# A minibinder against a Bifidobacterium DUF6725 family protein

The binder covers a face of the Bifidobacterium DUF6725 family protein built from strands and adjoining loops, where arginines and lysines surround valines and prolines. The 94-residue helical binder meets this surface mainly through helices 3 and 4. All structures and effects described here are computed by modelling, and none is measured.

Target sequence: MPIPREIPTGARIVARVCEGVDPSDHRMKFRDYVGHVRSWDGHTLEMTRDATANGSRPEQRVTIDVDSIVTIKPVPERPSSRP

Starting binder: GMSMEELREELIRRYGKERVDSAISEAKRFIENPGSFSEEEFRRMARTRETLLDILQDLDDFKLSDEAEKFKNSLFGIFMKANSIVLKHMFFNQ

Computed backbone of the complex, before any changes:
């Protein structure tokens, strides 16, 4: 999967990240980060992960190594629930 | 790891049965035949996609059984196809 050369600061994205093989079951494990890009230098993606809608987790700053990224794509902004 | 039964019960607890089931079924129908969706239905897909994203991120917080992990990966695929279709639609119809 090609990784974009440029990812605009502030863009909303989904990034599927490989966390490696789980030693307990020998299967590849993934994590899905949704949020807004803070920076991208071609090697390290910094983003603010969206808070969960149900309140279980606040916004988080995350740093993701490009070698861990399986898929990254733009995502439209959340729709407003009210005008 | 969490079984599919346990996973479904937790998602129903968090989102409600109708919201979980309709998000998945609507997204599947959408990716199978996007040309049958009106502009209003395209706009409504935004809520469906957000529900799928919320679910996917919730699933990251659990240790999942093999069956549940396959479900998570399937759901990611459904979301990605729906997302791609909507982005193309928005780009060409702005």
């Amino acid at each position: 999967m090609p990784i974009p050369r440029e990812i605009p600061t502030g863009a909303r994205i989904v990034a599927r990240v490989c966390e490696g093989v789980d030693p307990s079951d020998h299967r590849m494990k993934f994590r899905d980060y949704v949020g807004h890009v803070r920076s991208w230098d071609g090697h390290t993606l910094e983003m603010t992960r969206d808070a969960t809608a149900n309140g279980s987790r606040p916004e988080q700053r995350v740093t993701i190594d490009v070698d861990s990224i399986v898929t990254i794509k733009p995502v439209p902004e959340r729709p407003s629930s009210r005008p | 790891g969490m079984s599919m039964e346990e996973l479904r019960e937790e998602l129903i607890r968090r989102y409600g049965k109708e919201r979980v089931d309709s998000a998945i079924s609507e997204a599947k129908r959408f990716i199978e035949n996007p040309g049958s969706f009106s502009e209003e239905e395209f706009r409504r897909m935004a809520r469906t996609r957000e529900t799928l994203l919320d679910i996917l991120q919730d699933l990251d917080d659990f240790k999942l059984s093999d069956e549940a992990e396959k479900f998570k990966n399937s759901l990611f695929g459904i979301f990605m196809k729906a997302n791609s279709i909507v982005l193309k639609h928005m780009f060409f119809n702005q």

Each round alters the running best, initially the starting binder. Changes always refer to binder residues.

## Helix 4 and the proline-rich loop

Round 1 combines p.Asp66Ser and p.Phe79Tyr. Binder Asp66 forms a salt bridge with target Arg27 but lies near the like-charged target Asp25, while Phe79 rests on target Val75. The variant is predicted to bind more tightly than the starting binder, and both changes are carried forward. Ser66 still leans on Arg27, and Tyr79 only grazes target Val14 and Val75. Relief of repulsion from Asp25 may outweigh the lost salt bridge, although neither change is tested alone.

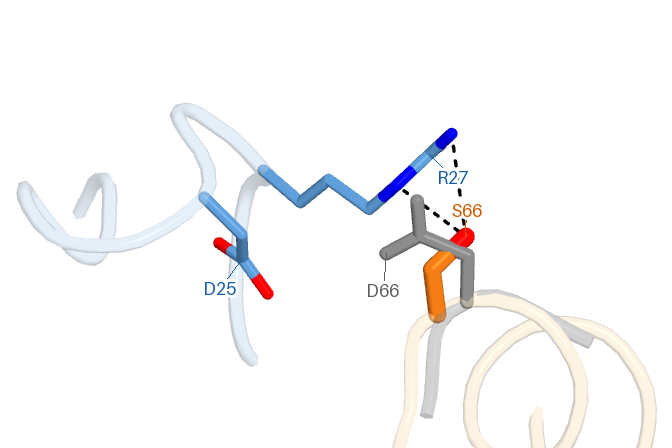
The p.Asp66Ser site with target Asp25 and Arg27, showing the old side chain in gray, the new in orange and target residues in blue. Each close-up shows one of several predicted models, with close polar atoms joined by dashes; the description keeps to bonds found in a majority of the models.

Round 2 introduces p.Glu50Ala and p.Leu87Tyr. Binder Glu50 pairs with target Arg12 and Arg78 and lies against Pro79, while Leu87 contacts target Pro74 and Pro76. Predicted engagement is reduced relative to the running best. Ala50 retains only Pro79, and Tyr87 only Pro74. Alanine cannot form the salt bridges, which plausibly contributes.

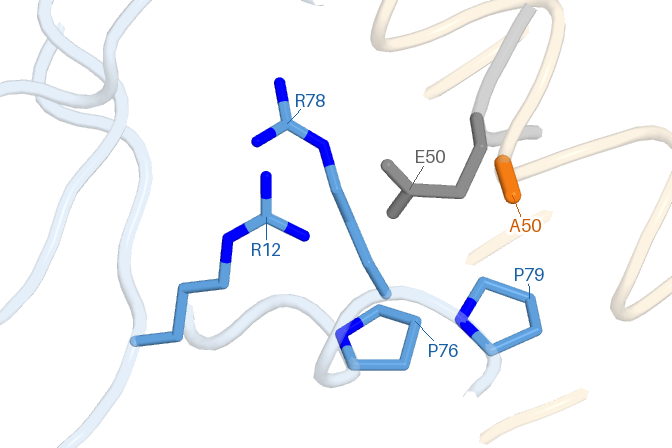
The p.Glu50Ala site with target Arg12, Pro76, Arg78 and Pro79.

Round 3 pairs p.Arg14Lys with p.Leu87Arg. Binder Arg14, in helix 1, brushes target Asn54, and Leu87 sits on target Pro74 and Pro76. Modelled binding is far weaker than that of the running best. No reliable pose emerges, so new contacts cannot be read. An added positive charge may be unwelcome near this basic surface.

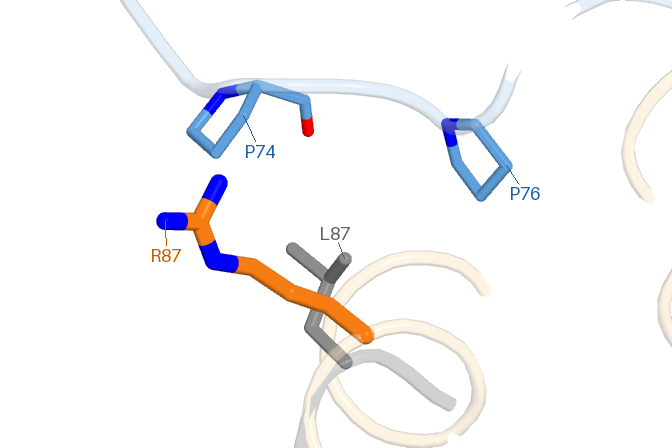
The p.Leu87Arg change laid onto the earlier design's pose, with target Pro74 and Pro76.

## Helix 3 and the central strands

Round 4 tests p.Asp58Glu and p.Gly77Pro. Binder Asp58 lightly contacts target Thr52 and Asn54, and Gly77 has no consistent partner. The changes yield a much looser predicted binder. It adopts a different pose, with neither new residue steadily engaged. Proline lacks the amide hydrogen that a helix needs and may distort helix 4.

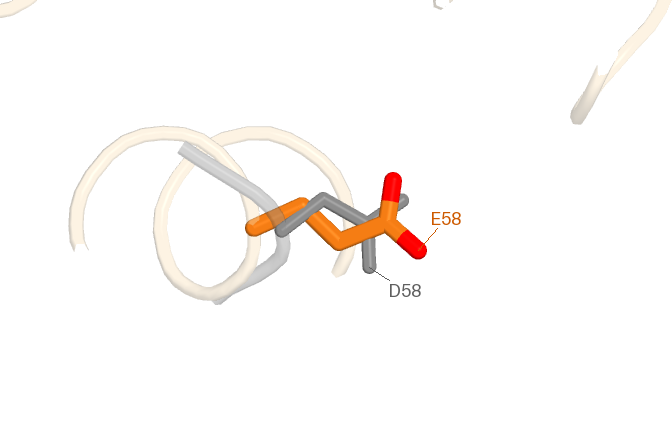
The p.Asp58Glu site, with the old binder laid onto the new pose and no target residue close enough to draw.

Round 5 brings together p.Thr48Asp, p.Gln57Asn and p.Asp60Ser. Binder Thr48 makes no regular contact, while Gln57 touches target Val34 and forms a backbone hydrogen bond with target Arg57. Binder Asp60 hydrogen-bonds with target Arg31 and the Asp32 backbone and pairs with Arg49, but sits near the negative charge of Asp32. This variant is expected to bind far less tightly than the running best. The pose changes and none of the new residues holds the target, leaving the responsible change unclear.

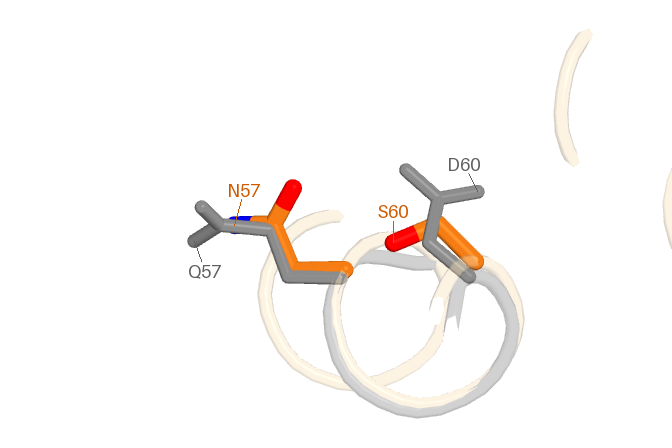
The p.Gln57Asn and p.Asp60Ser sites, with the old binder laid onto the new pose and no target residue within drawing range.

Round 6 makes p.Leu56Ala and p.Ser66Thr. Binder Leu56 skims target Asp32, and Ser66 lies against target Arg27. The computed effect is a large reduction in engagement. Thr66 keeps the Arg27 contact, Ala56 has no steady partner, and binder Asn83 loses its hydrogen bond to the target Pro74 backbone. The leucine may help support the binder's helices, or the branched threonine may suit its helix poorly.

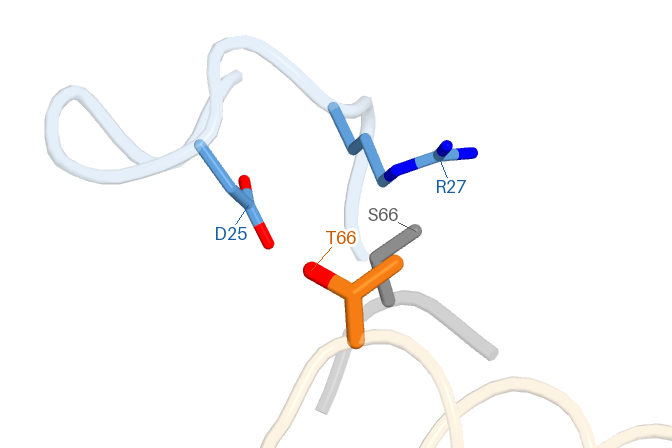
The p.Ser66Thr site with target Asp25 and Arg27.

Round 7 combines p.Leu53Phe, p.Asp60Glu and p.Lys70Gln. Binder Leu53 rests on target Val34, Asp60 engages target Arg31, Asp32 and Arg49, and Lys70 lies near the like-charged target Arg27. Predicted binding is much weaker than that of the running best. In an altered pose, Phe53 meets target Val70 and Thr71, while Glu60 and Gln70 make no lasting contact. The larger side chains at 53 and 60 may not fit the original arrangement.

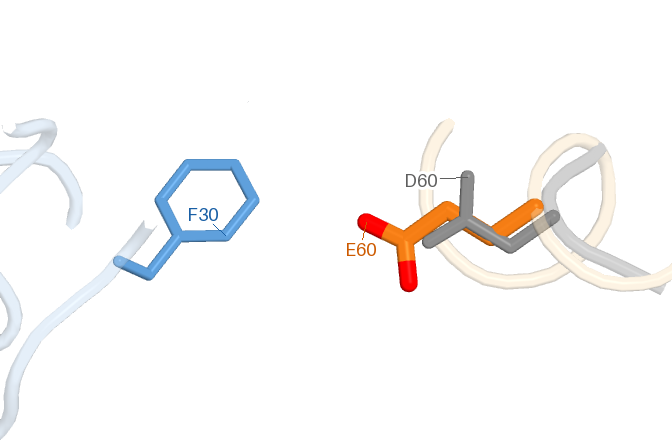
The p.Asp60Glu site, with the old binder laid onto the new pose and target Phe30 drawn.

Round 8 revisits p.Gln57Asn and p.Asp60Ser, now with p.Ser84Asp. Binder Gln57 contacts target Val34 and Arg57, Asp60 sits among target Arg31, Asp32 and Arg49, and Ser84 has no consistent partner. The combination yields a tighter predicted binder and becomes the running best.

Binder Asn57 keeps Val34 and hydrogen-bonds to target Arg57 and the backbone of target Asp50 and Ala51. Ser60 hydrogen-bonds to Arg31 and Arg49 without repelling Asp32, and binder Asp61 gains a salt bridge to Arg49. Asp84 makes no steady contact, and binder Leu87 leaves the target prolines. The polar network looks favorable, but round 5 shares the changes at 57 and 60, so the difference lies with Asp48, Asp84 or both.

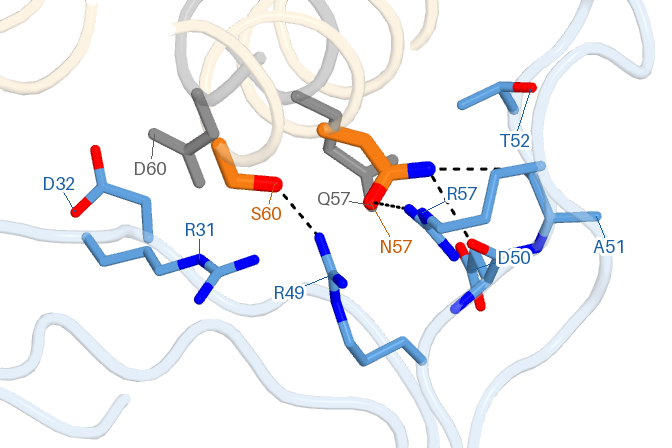
The p.Gln57Asn and p.Asp60Ser sites with target Arg31, Asp32, Arg49, Asp50, Ala51 and Arg57.

## The polar rim and neighboring positions

Round 9 introduces p.Arg13Leu and p.Asp54Glu. Binder Arg13 just reaches target Asn54, while binder Asp54 touches target Ala53 and pairs with Arg78. The variant is predicted to bind far less tightly than the running best. Glu54 preserves these interactions and Leu13 loses only a marginal one, so the contacts do not explain the drop.

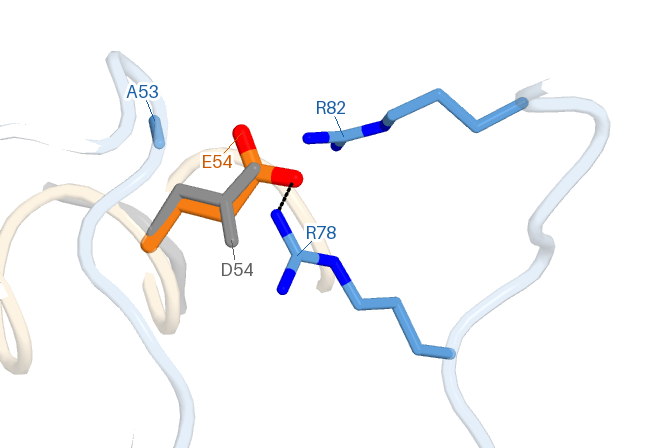
The p.Asp54Glu site with target Ala53, Arg78 and Arg82.

Round 10 tests p.Ser60Thr and p.Glu69Leu. Binder Ser60 hydrogen-bonds with target Arg31 and Arg49, and Glu69 lies along target Lys29. Modelled engagement is greatly reduced. Thr60 presses against target Arg31 and Tyr33 and bonds to the Asp32 backbone, giving up Arg49, while Leu69 scarcely reaches Lys29. The extra methyl group may disturb the polar network, and leucine removes a charge complementary to the lysine.

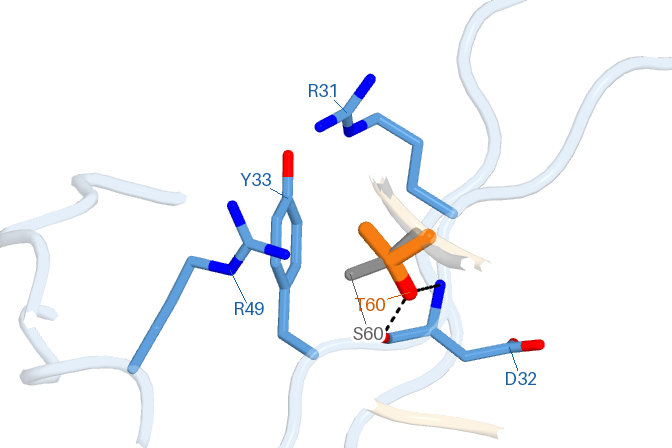
The p.Ser60Thr site with target Arg31, Asp32, Tyr33 and Arg49.

Round 11 combines p.Arg47Lys, p.Asp54Pro and p.Asn73Arg. Binder Arg47 has no regular partner, Asp54 contacts target Ala53 and Arg78, and Asn73 hydrogen-bonds to target Arg16. Computed binding is far weaker than that of the running best. The model finds no dependable pose. Proline could disrupt helix 3 as well as remove a salt bridge, and the new arginine could repel Arg16.

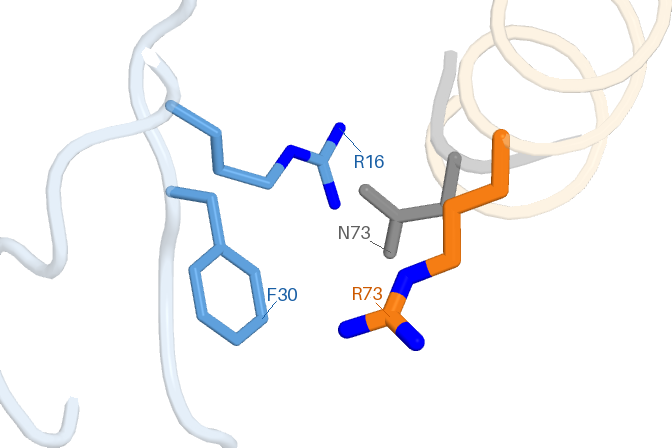
The p.Asn73Arg change laid onto the earlier design's pose, with target Arg16 and Phe30.

Round 12 pairs p.Arg19Lys with p.Thr48Asp, where neither original residue consistently touches the target. The changes yield a looser predicted binder. The new residues also stay unengaged, but binder Asn57 exchanges some hydrogen-bond partners and Ser60 loses target Arg49. Asp48 is also present in round 5, suggesting an indirect cost without proving one.

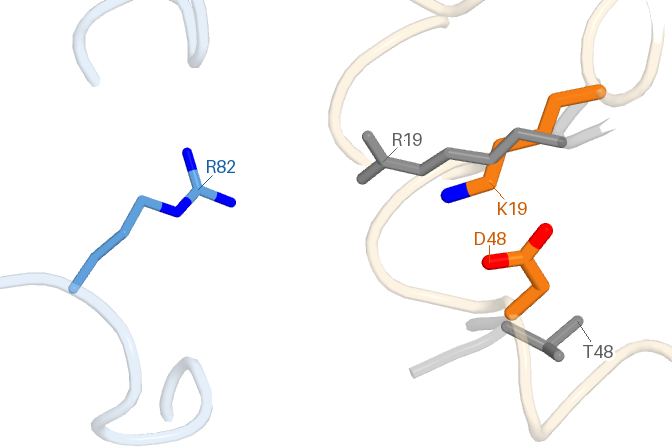
The p.Arg19Lys and p.Thr48Asp changes, with target Arg82 drawn.

Round 13 makes p.Arg14Leu, p.Asp61Gln and p.Glu69Asp. Binder Arg14 rests on target Asn54, Asp61 forms salt bridges with target Arg31, Arg49 and Arg57, and Glu69 contacts target Lys29. The variant is expected to bind much less tightly than the running best. Leu14 and Gln61 only graze their partners, while Asp69 keeps Lys29 and gains a salt bridge to target Arg27. Removing the negative charge from the arginine cluster is a likely contributor.

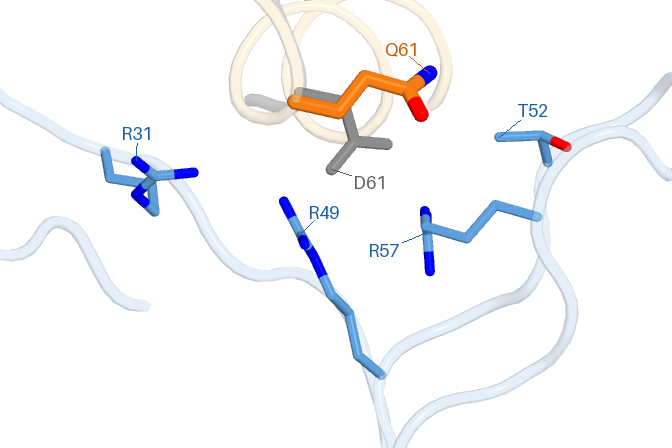
The p.Asp61Gln site with target Arg31, Arg49, Thr52 and Arg57.

Round 14 again includes p.Arg14Leu, this time with p.Asn57Trp. Binder Arg14 contacts target Asn54, and Asn57 touches target Val34 and bonds to Asp50, Ala51 and Arg57. Predicted engagement falls far below that of the running best. Leu14 makes a backbone hydrogen bond with Asn54. Trp57 spreads across target Arg49, Thr52, Arg57 and Gln60, keeping only the hydrogen bond to Asp50, and binder Ser60 loses Arg49. The bulky ring may crowd this site, though the loss of binder Arg14 could also matter.

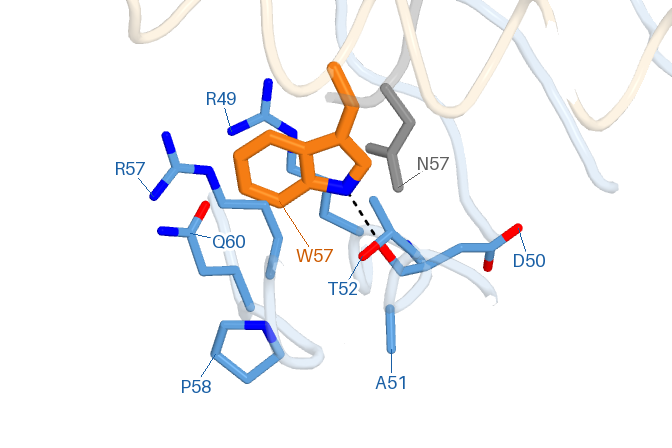
The p.Asn57Trp site with target Arg49, Asp50, Ala51, Thr52, Arg57 and Gln60.

## The strand face and the Arg12–Arg78 edge

Round 15 combines p.Glu50Asp, p.Phe76Ile and p.Asn83Glu. Binder Glu50 bridges target Arg12 and Arg78, Phe76 lies across target Arg16, Asp32 and Thr71, and Asn83 bonds to the target Pro74 backbone. Modelled binding is far weaker than that of the running best. No trustworthy pose is obtained. Each change could contribute, since aspartate shortens the reach, isoleucine removes a flat ring, and glutamate cannot ordinarily donate a hydrogen bond to a backbone carbonyl.

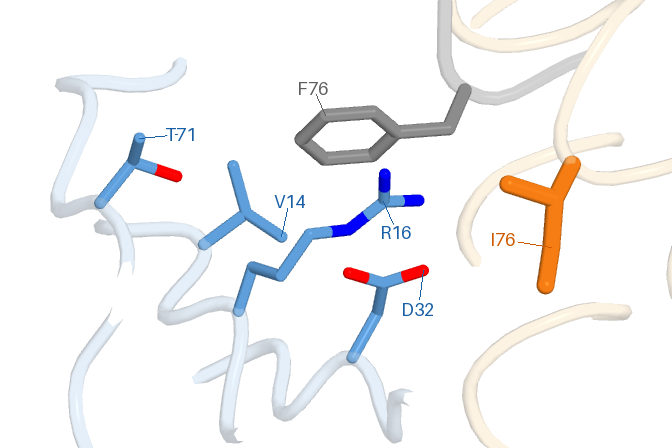
The p.Phe76Ile site with target Val14, Arg16, Asp32 and Thr71.

Round 16 introduces p.Glu50Tyr and p.Lys72Phe. Binder Glu50 pairs with target Arg12 and Arg78, and Lys72 hydrogen-bonds to the target Phe30 backbone. The changes yield a looser predicted binder. Tyr50 settles against target Pro76 and Pro79, while Phe72 only brushes target Arg16 and Asp32. The aromatic contacts apparently fail to replace the lost polar ones.

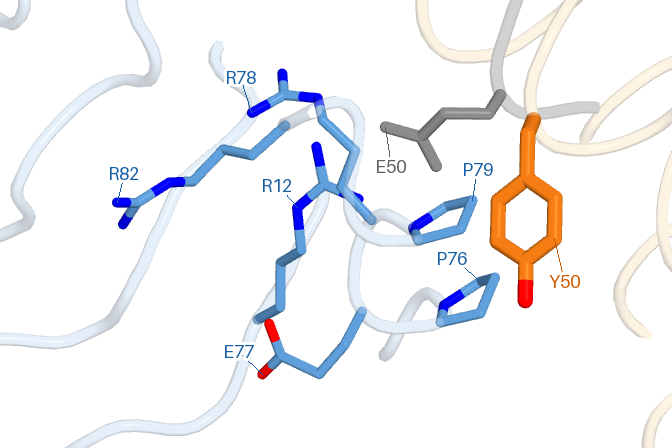
The p.Glu50Tyr site with target Arg12, Pro76, Arg78 and Pro79.

## The assembled interface

The best design overall is that of round 8, carrying p.Gln57Asn, p.Asp60Ser, p.Asp66Ser, p.Phe79Tyr and p.Ser84Asp. Its interface is modelled with confidence, and its predicted binding is far stronger than that of the starting binder.

Final binder: GMSMEELREELIRRYGKERVDSAISEAKRFIENPGSFSEEEFRRMARTRETLLDILNDLSDFKLSSEAEKFKNSLFGIYMKANDIVLKHMFFNQ

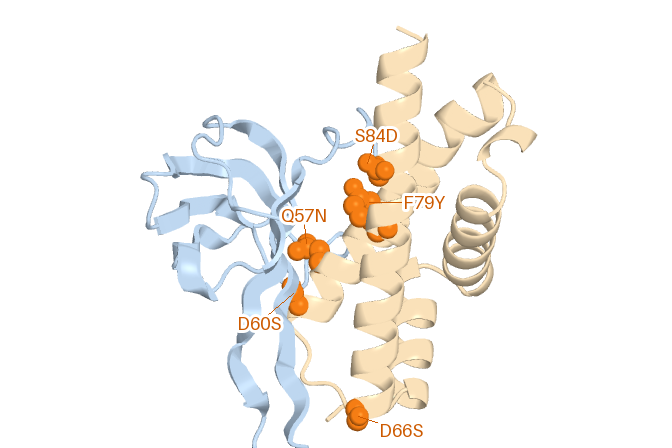
The final complex, with the target in pale blue, the binder in pale orange and side chains that differ from the start as orange spheres.

Because every round combines changes, preferences at single positions remain inferences. The predictions favor acidic binder residues facing the target's arginines: Glu50 at Arg12 and Arg78, Asp54 at Arg78, and Asp61 at Arg31, Arg49 and Arg57. Where target aspartates lie close, they favor small neutral residues such as binder Ser60 and Ser66, with a compact hydrogen-bonding Asn57 beside the target's Asp50–Ala51 backbone.

Nonpolar packing comes from binder Leu53 on target Val34 and Val75, Phe76 over Arg16, Asp32 and Thr71, Tyr79 on Val75, and Met80 on Val14 and Lys73. Binder Lys72, Asn73 and Asn83 supply hydrogen bonds to target Phe30, Arg16 and Pro74, respectively. The predictions favor retaining these residues, along with binder Arg14 and Leu56, and avoiding prolines within helices 3 and 4, added arginines near the basic surface, extra bulk at 53, 57 or 60, and aspartate at 48.